The target is the DNA-binding transcriptional activator DevR/DosR from Mycobacterium tuberculosis.

Target sequence: MVKVFLVDDHEVVRRGLVDLLGADPELDVVGEAGSVAEAMARVPAARPDVAVLDVRLPDGNGIELCRDLLSRMPDLRCLILTSYTSDEAMLDAILAGASGYVVKDIKGMELARAVKDVGAGRSLLDNRAAAALMAKLRGAAEKQDPLSGLTDQERTLLGLLSEGLTNKQIADRMFLAEKTVKNYVSRLLAKLGMERRTQAAVFATELKRSRPPGDGP

Starting minibinder: DFDAIEYIKIRIILENEIDKELEKAKKAKKKGNKVEYNYSMNGAMKLLQLKQYVQREYRKSLKKKKKQ

A model of the two together, with the target as the first chain:
Amino acid sequence: MVKVFLVDDHEVVRRGLVDLLGADPELDVVGEAGSVAEAMARVPAARPDVAVLDVRLPDGNGIELCRDLLSRMPDLRCLILTSYTSDEAMLDAILAGASGYVVKDIKGMELARAVKDVGAGRSLLDNRAAAALMAKLRGAAEKQDPLSGLTDQERTLLGLLSEGLTNKQIADRMFLAEKTVKNYVSRLLAKLGMERRTQAAVFATELKRSRPPGDGP
Amino acid sequence: DFDAIEYIKIRIILENEIDKELEKAKKAKKKGNKVEYNYSMNGAMKLLQLKQYVQREYRKSLKKKKKQ
């Protein structure tokens, strides 16, 4: 039996949710609150397995409440409820440590199932949340400089890799021992998150084609 | 389809955000503030999981291109 604590500021909605969840034989509604302050006072004493938190509360934000509760009760699992989906709110819920994020306008059996899944230790943020976050990150990446984390020496090395030079040839060009170049290539690949030098060479070639003439690698 | 430039840009964004959370955790630890420390460490952990997911998606895109 999963112990549930419900936090929602709208009395009619909250009563409906308590009745819905209480009708499920696997769930036990052990408390309710209408505000952040009331939740912070009551949730620790009630010792729920799952807290169901509305995003909008009269004295704060349910995502911030989730963060605060999890700091005090690391074994608690939180399910965030919202009136409408937003990629930004979904990311905020993940970063706050929420185990799930659902829209209020779901069918009652779907809500009860989400609560039971979270209580069993399953996360509702696996594949769907990751795909949404990927889309948001792709949008943010448009302005990011792909070379910002590289030293001048690393940029020189990357350029020489794009020319197809061997470690011996690179060593001759940079006035280094071949063994030193091998180590530098390994560190550069690790920094780029790549496994093979041909991947770094492709990256450097693609970057060169995307830059105005006169810029070096 | 996930190109190398896009992957590197996303990786840098995530590494910068992880560093910010770790710096917040470091400051919280010096103050003895366990609540803020746990916040920042949990945030860093979730960002690391996302970075690992992004890397897996990039690796998948490389395998798809290799078969073509």

All structures and outcomes here are computed rather than measured, with each effect judged by comparing predicted interfaces.

Round 1. What does V35A+M45K+K65L, in the binder's second helix, do to the starting design?

Result: Predicted binding is about the same, so the starting design remains the current lead. None of these positions holds a steady target contact before or after, which may explain their tolerance, although the binder shifts its pose.

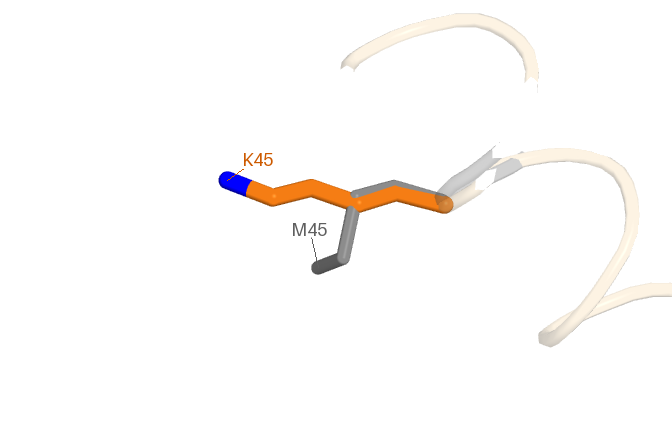
M45K, with the old binder overlaid on the new pose, the old side chain gray and the new one orange; target residues, blue in close-ups, are too distant to appear. The close-ups each come from a single predicted structure, whose polar contacts are dashed; the text follows the consensus of the predictions, so the two can differ.

Round 2. How does the binder fare with F2M+K46M+K66E?

Result: Predicted binding is far stronger, and this becomes the current lead. Binder Lys46 packed against target Ile94; Met46 also reaches Gly100, Tyr101 and Leu125, a largely nonpolar patch that plausibly prefers an uncharged chain. Binder Glu66 replaces a like-charge encounter with target Arg196 by a salt bridge, while Met2, in the opening loop, still touches target Met134. The gain cannot be assigned to one mutation.

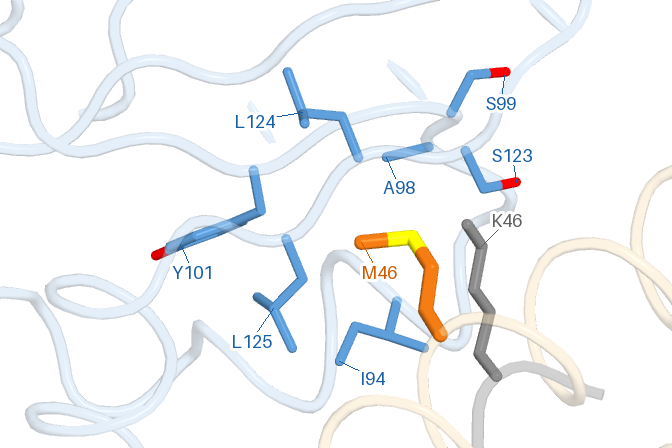
K46M among target Ile94, Tyr101 and Leu125.

Round 3. What happens with Y7F+K9R+I10L in the first helix?

Result: Computed binding goes down, and the mutations are dropped. Lacking a hydroxyl, binder Phe7 still touches target Gly193 but loses the hydrogen bond to its backbone. Binder Arg9 bonds to the backbone of target Gln144 but leaves Pro146, and binder Leu10 adds target Met134 and Ala141.

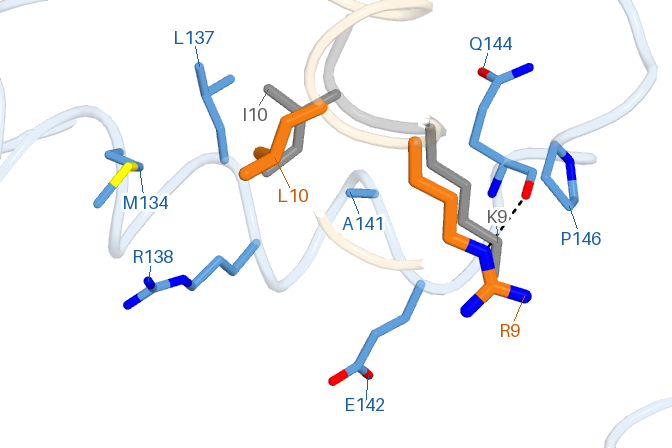
K9R+I10L beside target Met134, Leu137, Ala141 and Gln144.

Round 4. And K9R+I10L by itself?

Result: Predicted binding is essentially unchanged, and the current lead stays. Binder Arg9 again bonds to target Gln144, and Leu10 adds target Ala141, without benefit. Only Y7F separates this design from the previous one, which suggests that the tyrosine hydroxyl matters in this setting.

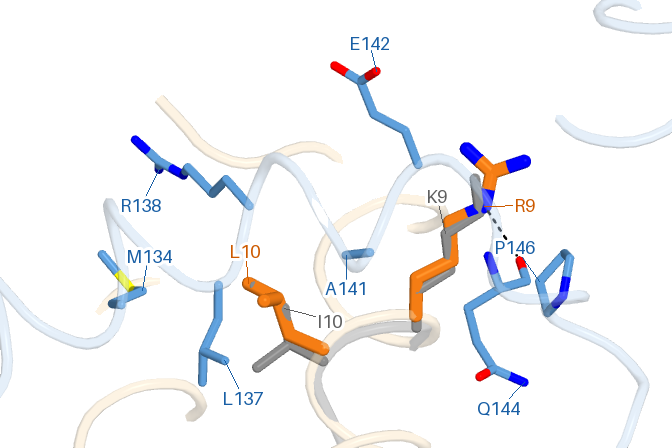
K9R+I10L facing target Arg138, Ala141, Gln144 and Pro146.

Round 5. What comes of A4V+E66T?

Result: Computed binding holds level, so neither mutation is kept. In a shifted pose, binder Val4 touches target Val202 and Glu206 as well as the Phe203 that alanine reached. Binder Thr66 gives up the salt bridge to target Arg196, so that bridge may be dispensable, or the new contacts may offset its loss.

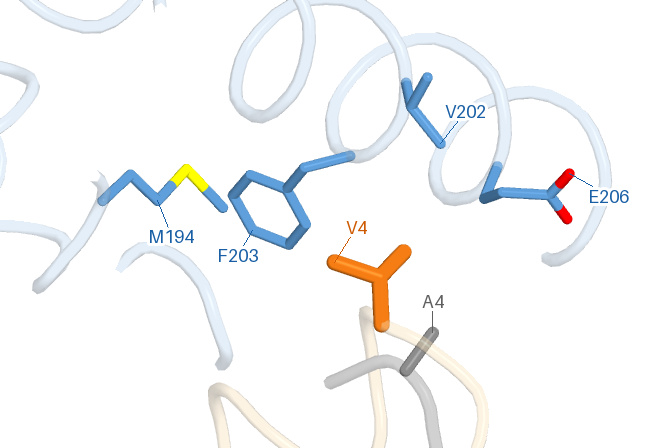
A4V next to target Val202, Phe203 and Glu206.

Round 6. What is the effect of I10F+M46T+R59H?

Result: Predicted binding is weaker, and the current lead stands. The short, polar Thr46 gives up methionine's packing in the target's Ile94 patch and only grazes Leu125 and Leu133. The binder moves, its His59 meeting target Pro74 where arginine had paired with Glu195, and its Phe10 adding target Met134 and Ala141. Lost packing at position 46 is a plausible cause, though not isolated.

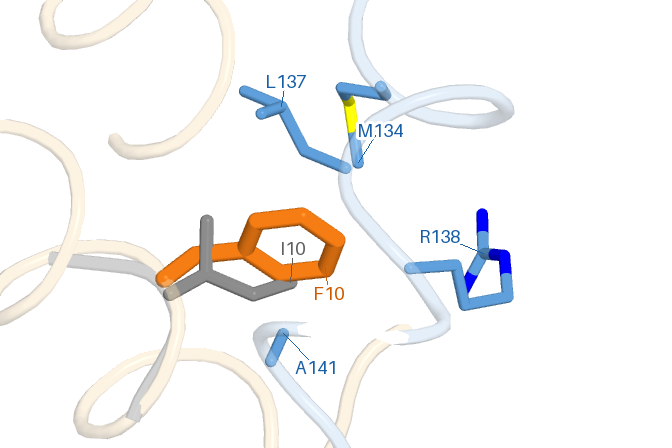
I10F near target Met134, Leu137, Arg138 and Ala141, with the binders overlaid.

Round 7. How does M45Y+Y53V compare?

Result: Computed binding falls, and the pair is discarded. Binder Tyr53 lay against target Ala130, Ala131 and Met134; in the altered pose, valine meets Ser86 instead. Binder position 45, previously just brushing target Ser123, now hydrogen-bonds to target Asp9 and Asp54. These new contacts apparently do not repay the loss of the old ones.

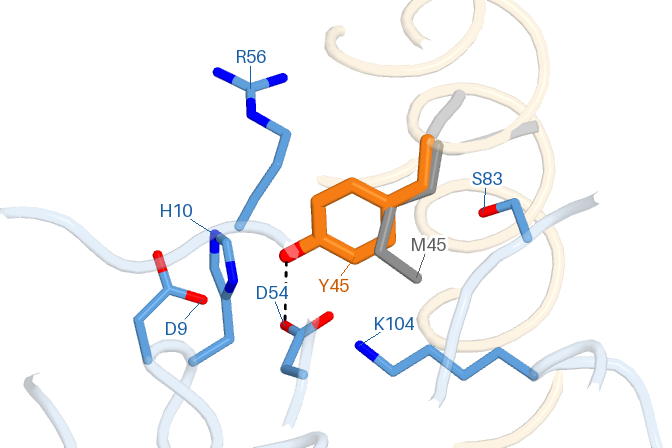
M45Y among target Asp9, Asp54, Arg56, Ser83 and Lys104, with the binders overlaid.

Round 8. What about I10Y+Y53M?

Result: Predicted binding weakens, so the current lead is retained. Binder Tyr10 adds target Met134 and Ala141, while binder Met53 trades target Ala131 and Met134 for Ser123 and Leu125. Both replacements of Tyr53 have come with a changed pose, hinting that its ring helps seat the helix, but neither was made alone.

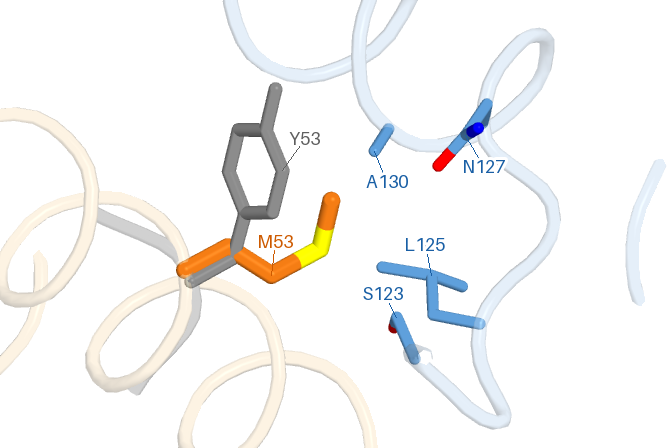
Y53M beside target Ser123, Leu125, Asn127 and Ala130, with the binders overlaid.

Round 9. Where does I8V+Y39R+L50F take the design?

Result: Computed binding goes up slightly, making this the current lead. Binder Phe50 keeps leucine's contacts with target Leu125, Ala130, Leu133 and Leu137 and adds Met134. The binder's smaller Val8 loses target Met194, and its Arg39 loses tyrosine's contact with target Leu70. These mixed changes do not clearly explain the small gain.

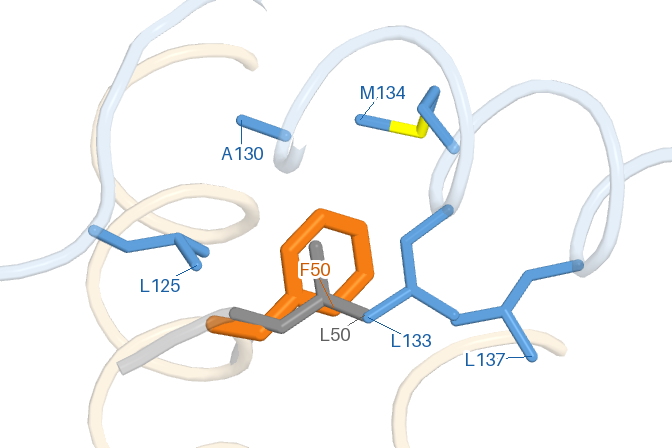
L50F against target Leu125, Leu133, Met134 and Leu137, with the binders overlaid.

Round 10. What follows from I13L+L48M+F50A?

Result: Predicted binding hardly moves, and nothing is carried forward. Binder Leu13 touches target Ala140, Ala141 and Gln144 as isoleucine did, and position 48 has no lasting contact either way. Binder Ala50 only skims target Leu125 and Leu133, so a large ring there seems unnecessary.

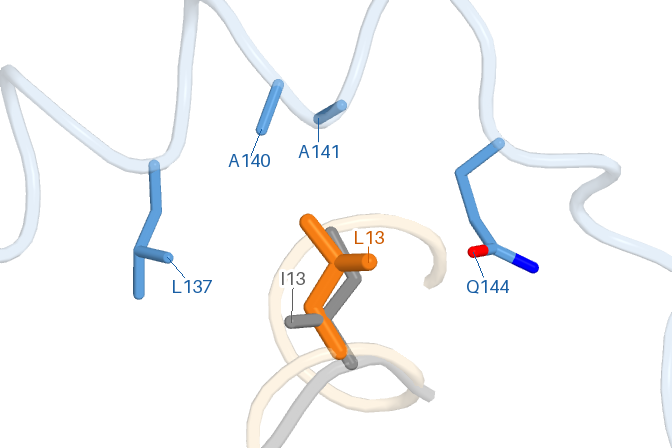
I13L near target Ala140, Ala141 and Gln144, with the binders overlaid.

Round 11. How does the design respond to I10L+I13L?

Result: Computed binding is much the same, leaving the current lead in place. Binder Leu10 adds target Met134 and Ala141, while binder Leu13 exchanges target Ala140 for Leu137. This stretch of target helix appears to accept either of these similarly sized nonpolar side chains.

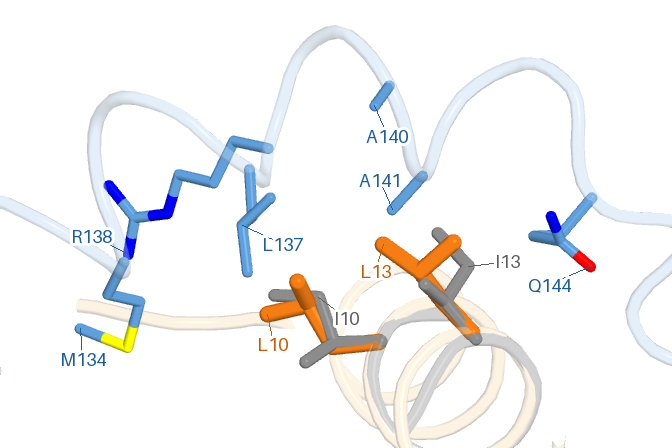
I10L+I13L along target Met134, Leu137, Ala141 and Gln144.

Round 12. What do the tryptophans of I5W+L14W do?

Result: Predicted binding stays about even, and they are not kept. Binder Trp5 retains target Pro146, Phe203 and Leu207 and swaps Glu206 for Leu147, whereas binder Trp14 loses leucine's contact with target Leu137. The hydrogen bond from binder Tyr7 also disappears, so it is apparently not essential in every setting.

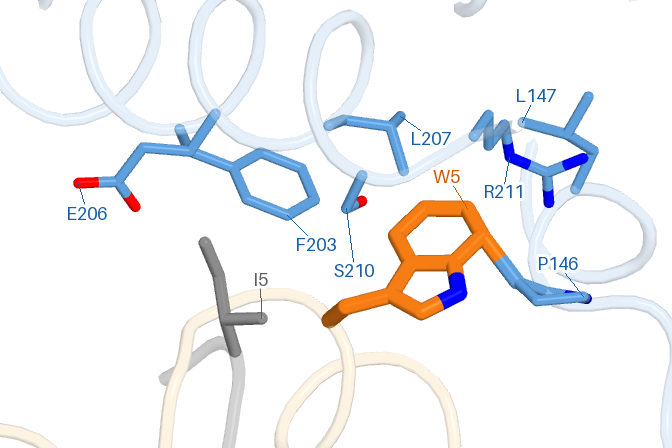
I5W among target Pro146, Leu147, Phe203 and Leu207.

Round 13. What does the combination K9R+M45K+K65L bring?

Result: Predicted binding is probably weaker, and the current lead holds. Binder Arg9 gains its bond to the backbone of target Gln144, Lys45 just brushes target Ser123, and Leu65 makes no steady contact. Binder Ile10 and Leu14 both lose target Leu137, which might contribute. Each mutation appeared earlier in a neutral round, so none is clearly responsible.

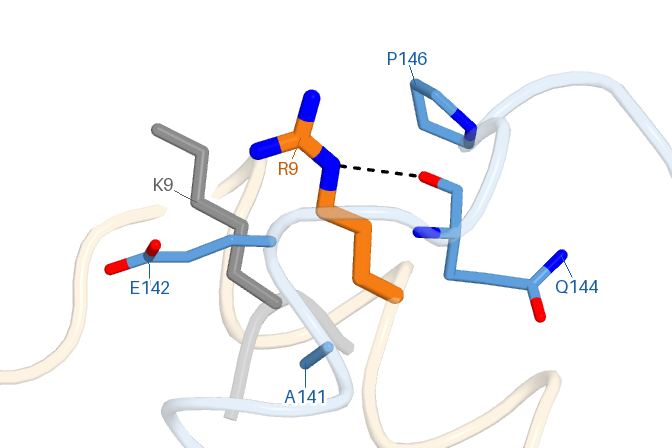
K9R beside target Ala141, Glu142, Gln144 and Pro146.

Round 14. How does D1W+N42I turn out?

Result: Computed binding drops, and both mutations are set aside. Two binder positions that had little or no contact now engage, Trp1 with target Met134 and Arg138, and Ile42 with target Leu91. However, the pose changes, separating binder Met46 from target Leu125 and binder Tyr53 from target Ala130 and Met134. That exchange may cost more than it gains.

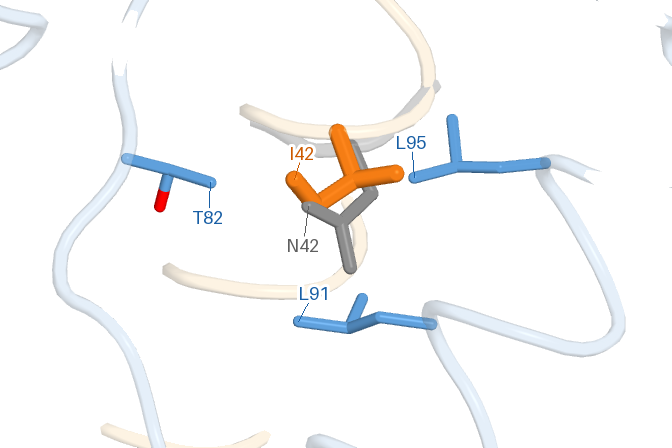
N42I near target Thr82, Leu91 and Leu95, with the binders overlaid.

Round 15. What happens with E15Q+F50L?

Result: Predicted binding is stronger, and this design takes over as the current lead. Binder Leu50 gives up target Met134 but keeps Leu125, Ala130, Leu133 and Leu137. Binder Glu15 scarcely reached target Lys191, and Gln15 has no steady partner. Elsewhere, binder Arg39 gains a hydrogen bond to target Ser71, and binder Asn42 settles against target Gly97. Leucine may let the helix sit better, though removing the charge at position 15 could also matter.

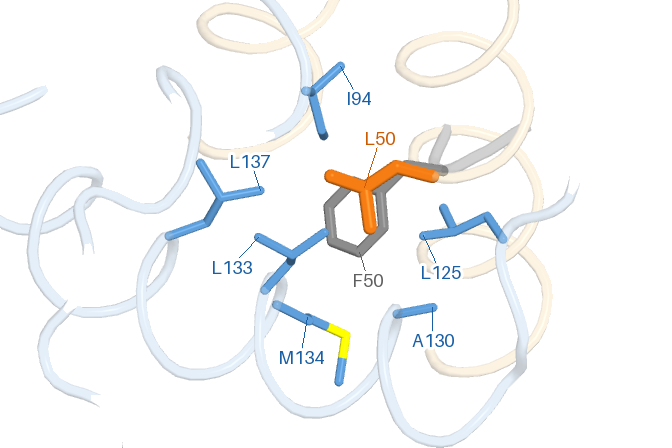
F50L facing target Leu125, Ala130, Leu133 and Leu137, with the binders overlaid.

Round 16. What is the outcome of M2Y+R56S?

Result: Computed binding goes down, so the current lead is unchanged. Binder Met2 rested on target Met134, whereas Tyr2 merely grazes target Arg138. Binder Ser56 loses arginine's faint contact with target Asn127. The lost nonpolar packing at position 2 seems the likelier cause, but the two mutations were not separated.

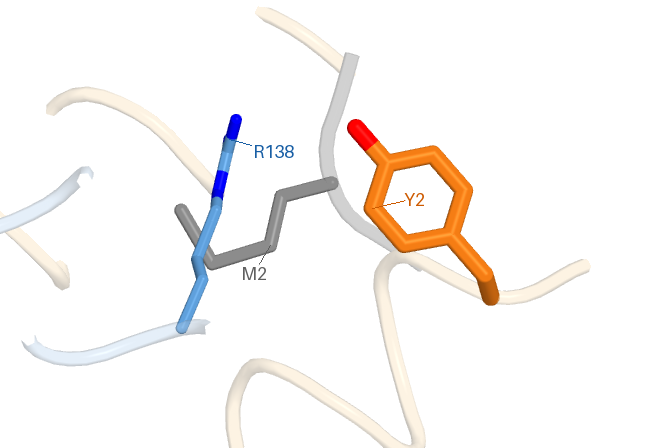
M2Y beside target Arg138, with the binders overlaid.

Round 17. How does V35A+L50F+Y53F fare?

Result: Predicted binding is weaker, and the mutations are not adopted. Binder Ala35 keeps valine's contacts with target Ser71 and Pro74, Phe50 regains target Met134, and Phe53 loses target Asn127. Binder Ile10 also comes away from target Leu137 and Arg138. The missing hydroxyl or the bulkier position 50 could contribute, although L50F was part of a slight gain in round 9.

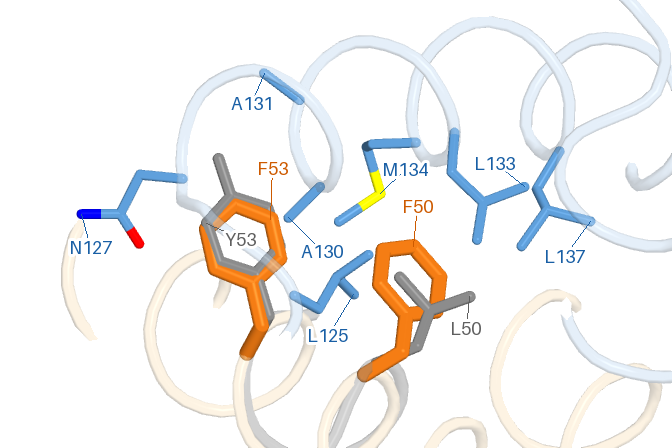
L50F+Y53F against target Leu125, Asn127, Ala130 and Met134.

The best design overall comes from round 15 and carries F2M+I8V+E15Q+Y39R+K46M+K66E, with position 50 back at its original leucine. Its predicted binding is far stronger than that of the start, and its interface is modelled with moderate confidence.

Final sequence: DMDAIEYVKIRIILQNEIDKELEKAKKAKKKGNKVEYNRSMNGAMMLLQLKQYVQREYRKSLKKKEKQ

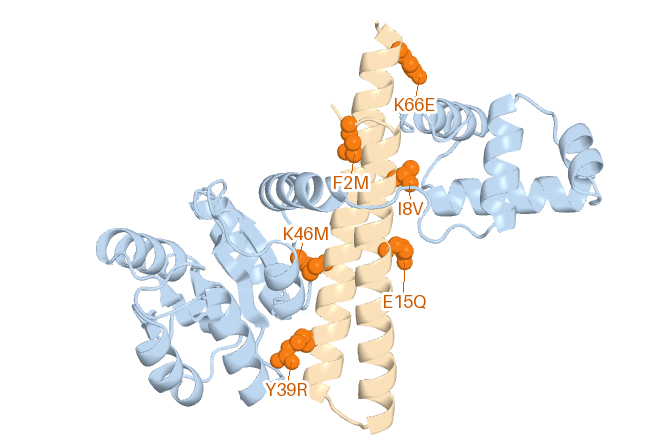
The whole final complex, with the target pale blue, the binder pale orange and side chains that differ from the start as orange spheres.

The predictions favor a binder that lays nonpolar side chains from two helices along this target. On the second helix, they favor a long, uncharged Met46 against target Ile94, Tyr101 and Leu125, and Tyr53 against target Ala130 and Met134. Leucine suits binder position 50, though other sizes can be tolerated. In the opening loop, they favor a nonpolar residue such as Met2 that reaches target Met134.

On the first helix, binder Ile5 and Val8 cover target Pro146 and Phe203, while positions 10 and 13 take isoleucine or leucine along target Leu137 to Gln144. Polar contacts border this packing: binder Tyr7 bonds to the backbone of target Gly193, and binder Glu6 and Arg59 pair with target Arg138 and Glu195, respectively.

Judging mostly from combined mutations, the predictions disfavor a short polar residue at binder position 46, aromatic rings at 10, tyrosine at 2, and replacing Tyr7 or Tyr53. They also argue against adding bulky or nonpolar groups at the margins when the new contacts displace the binder from its existing ones.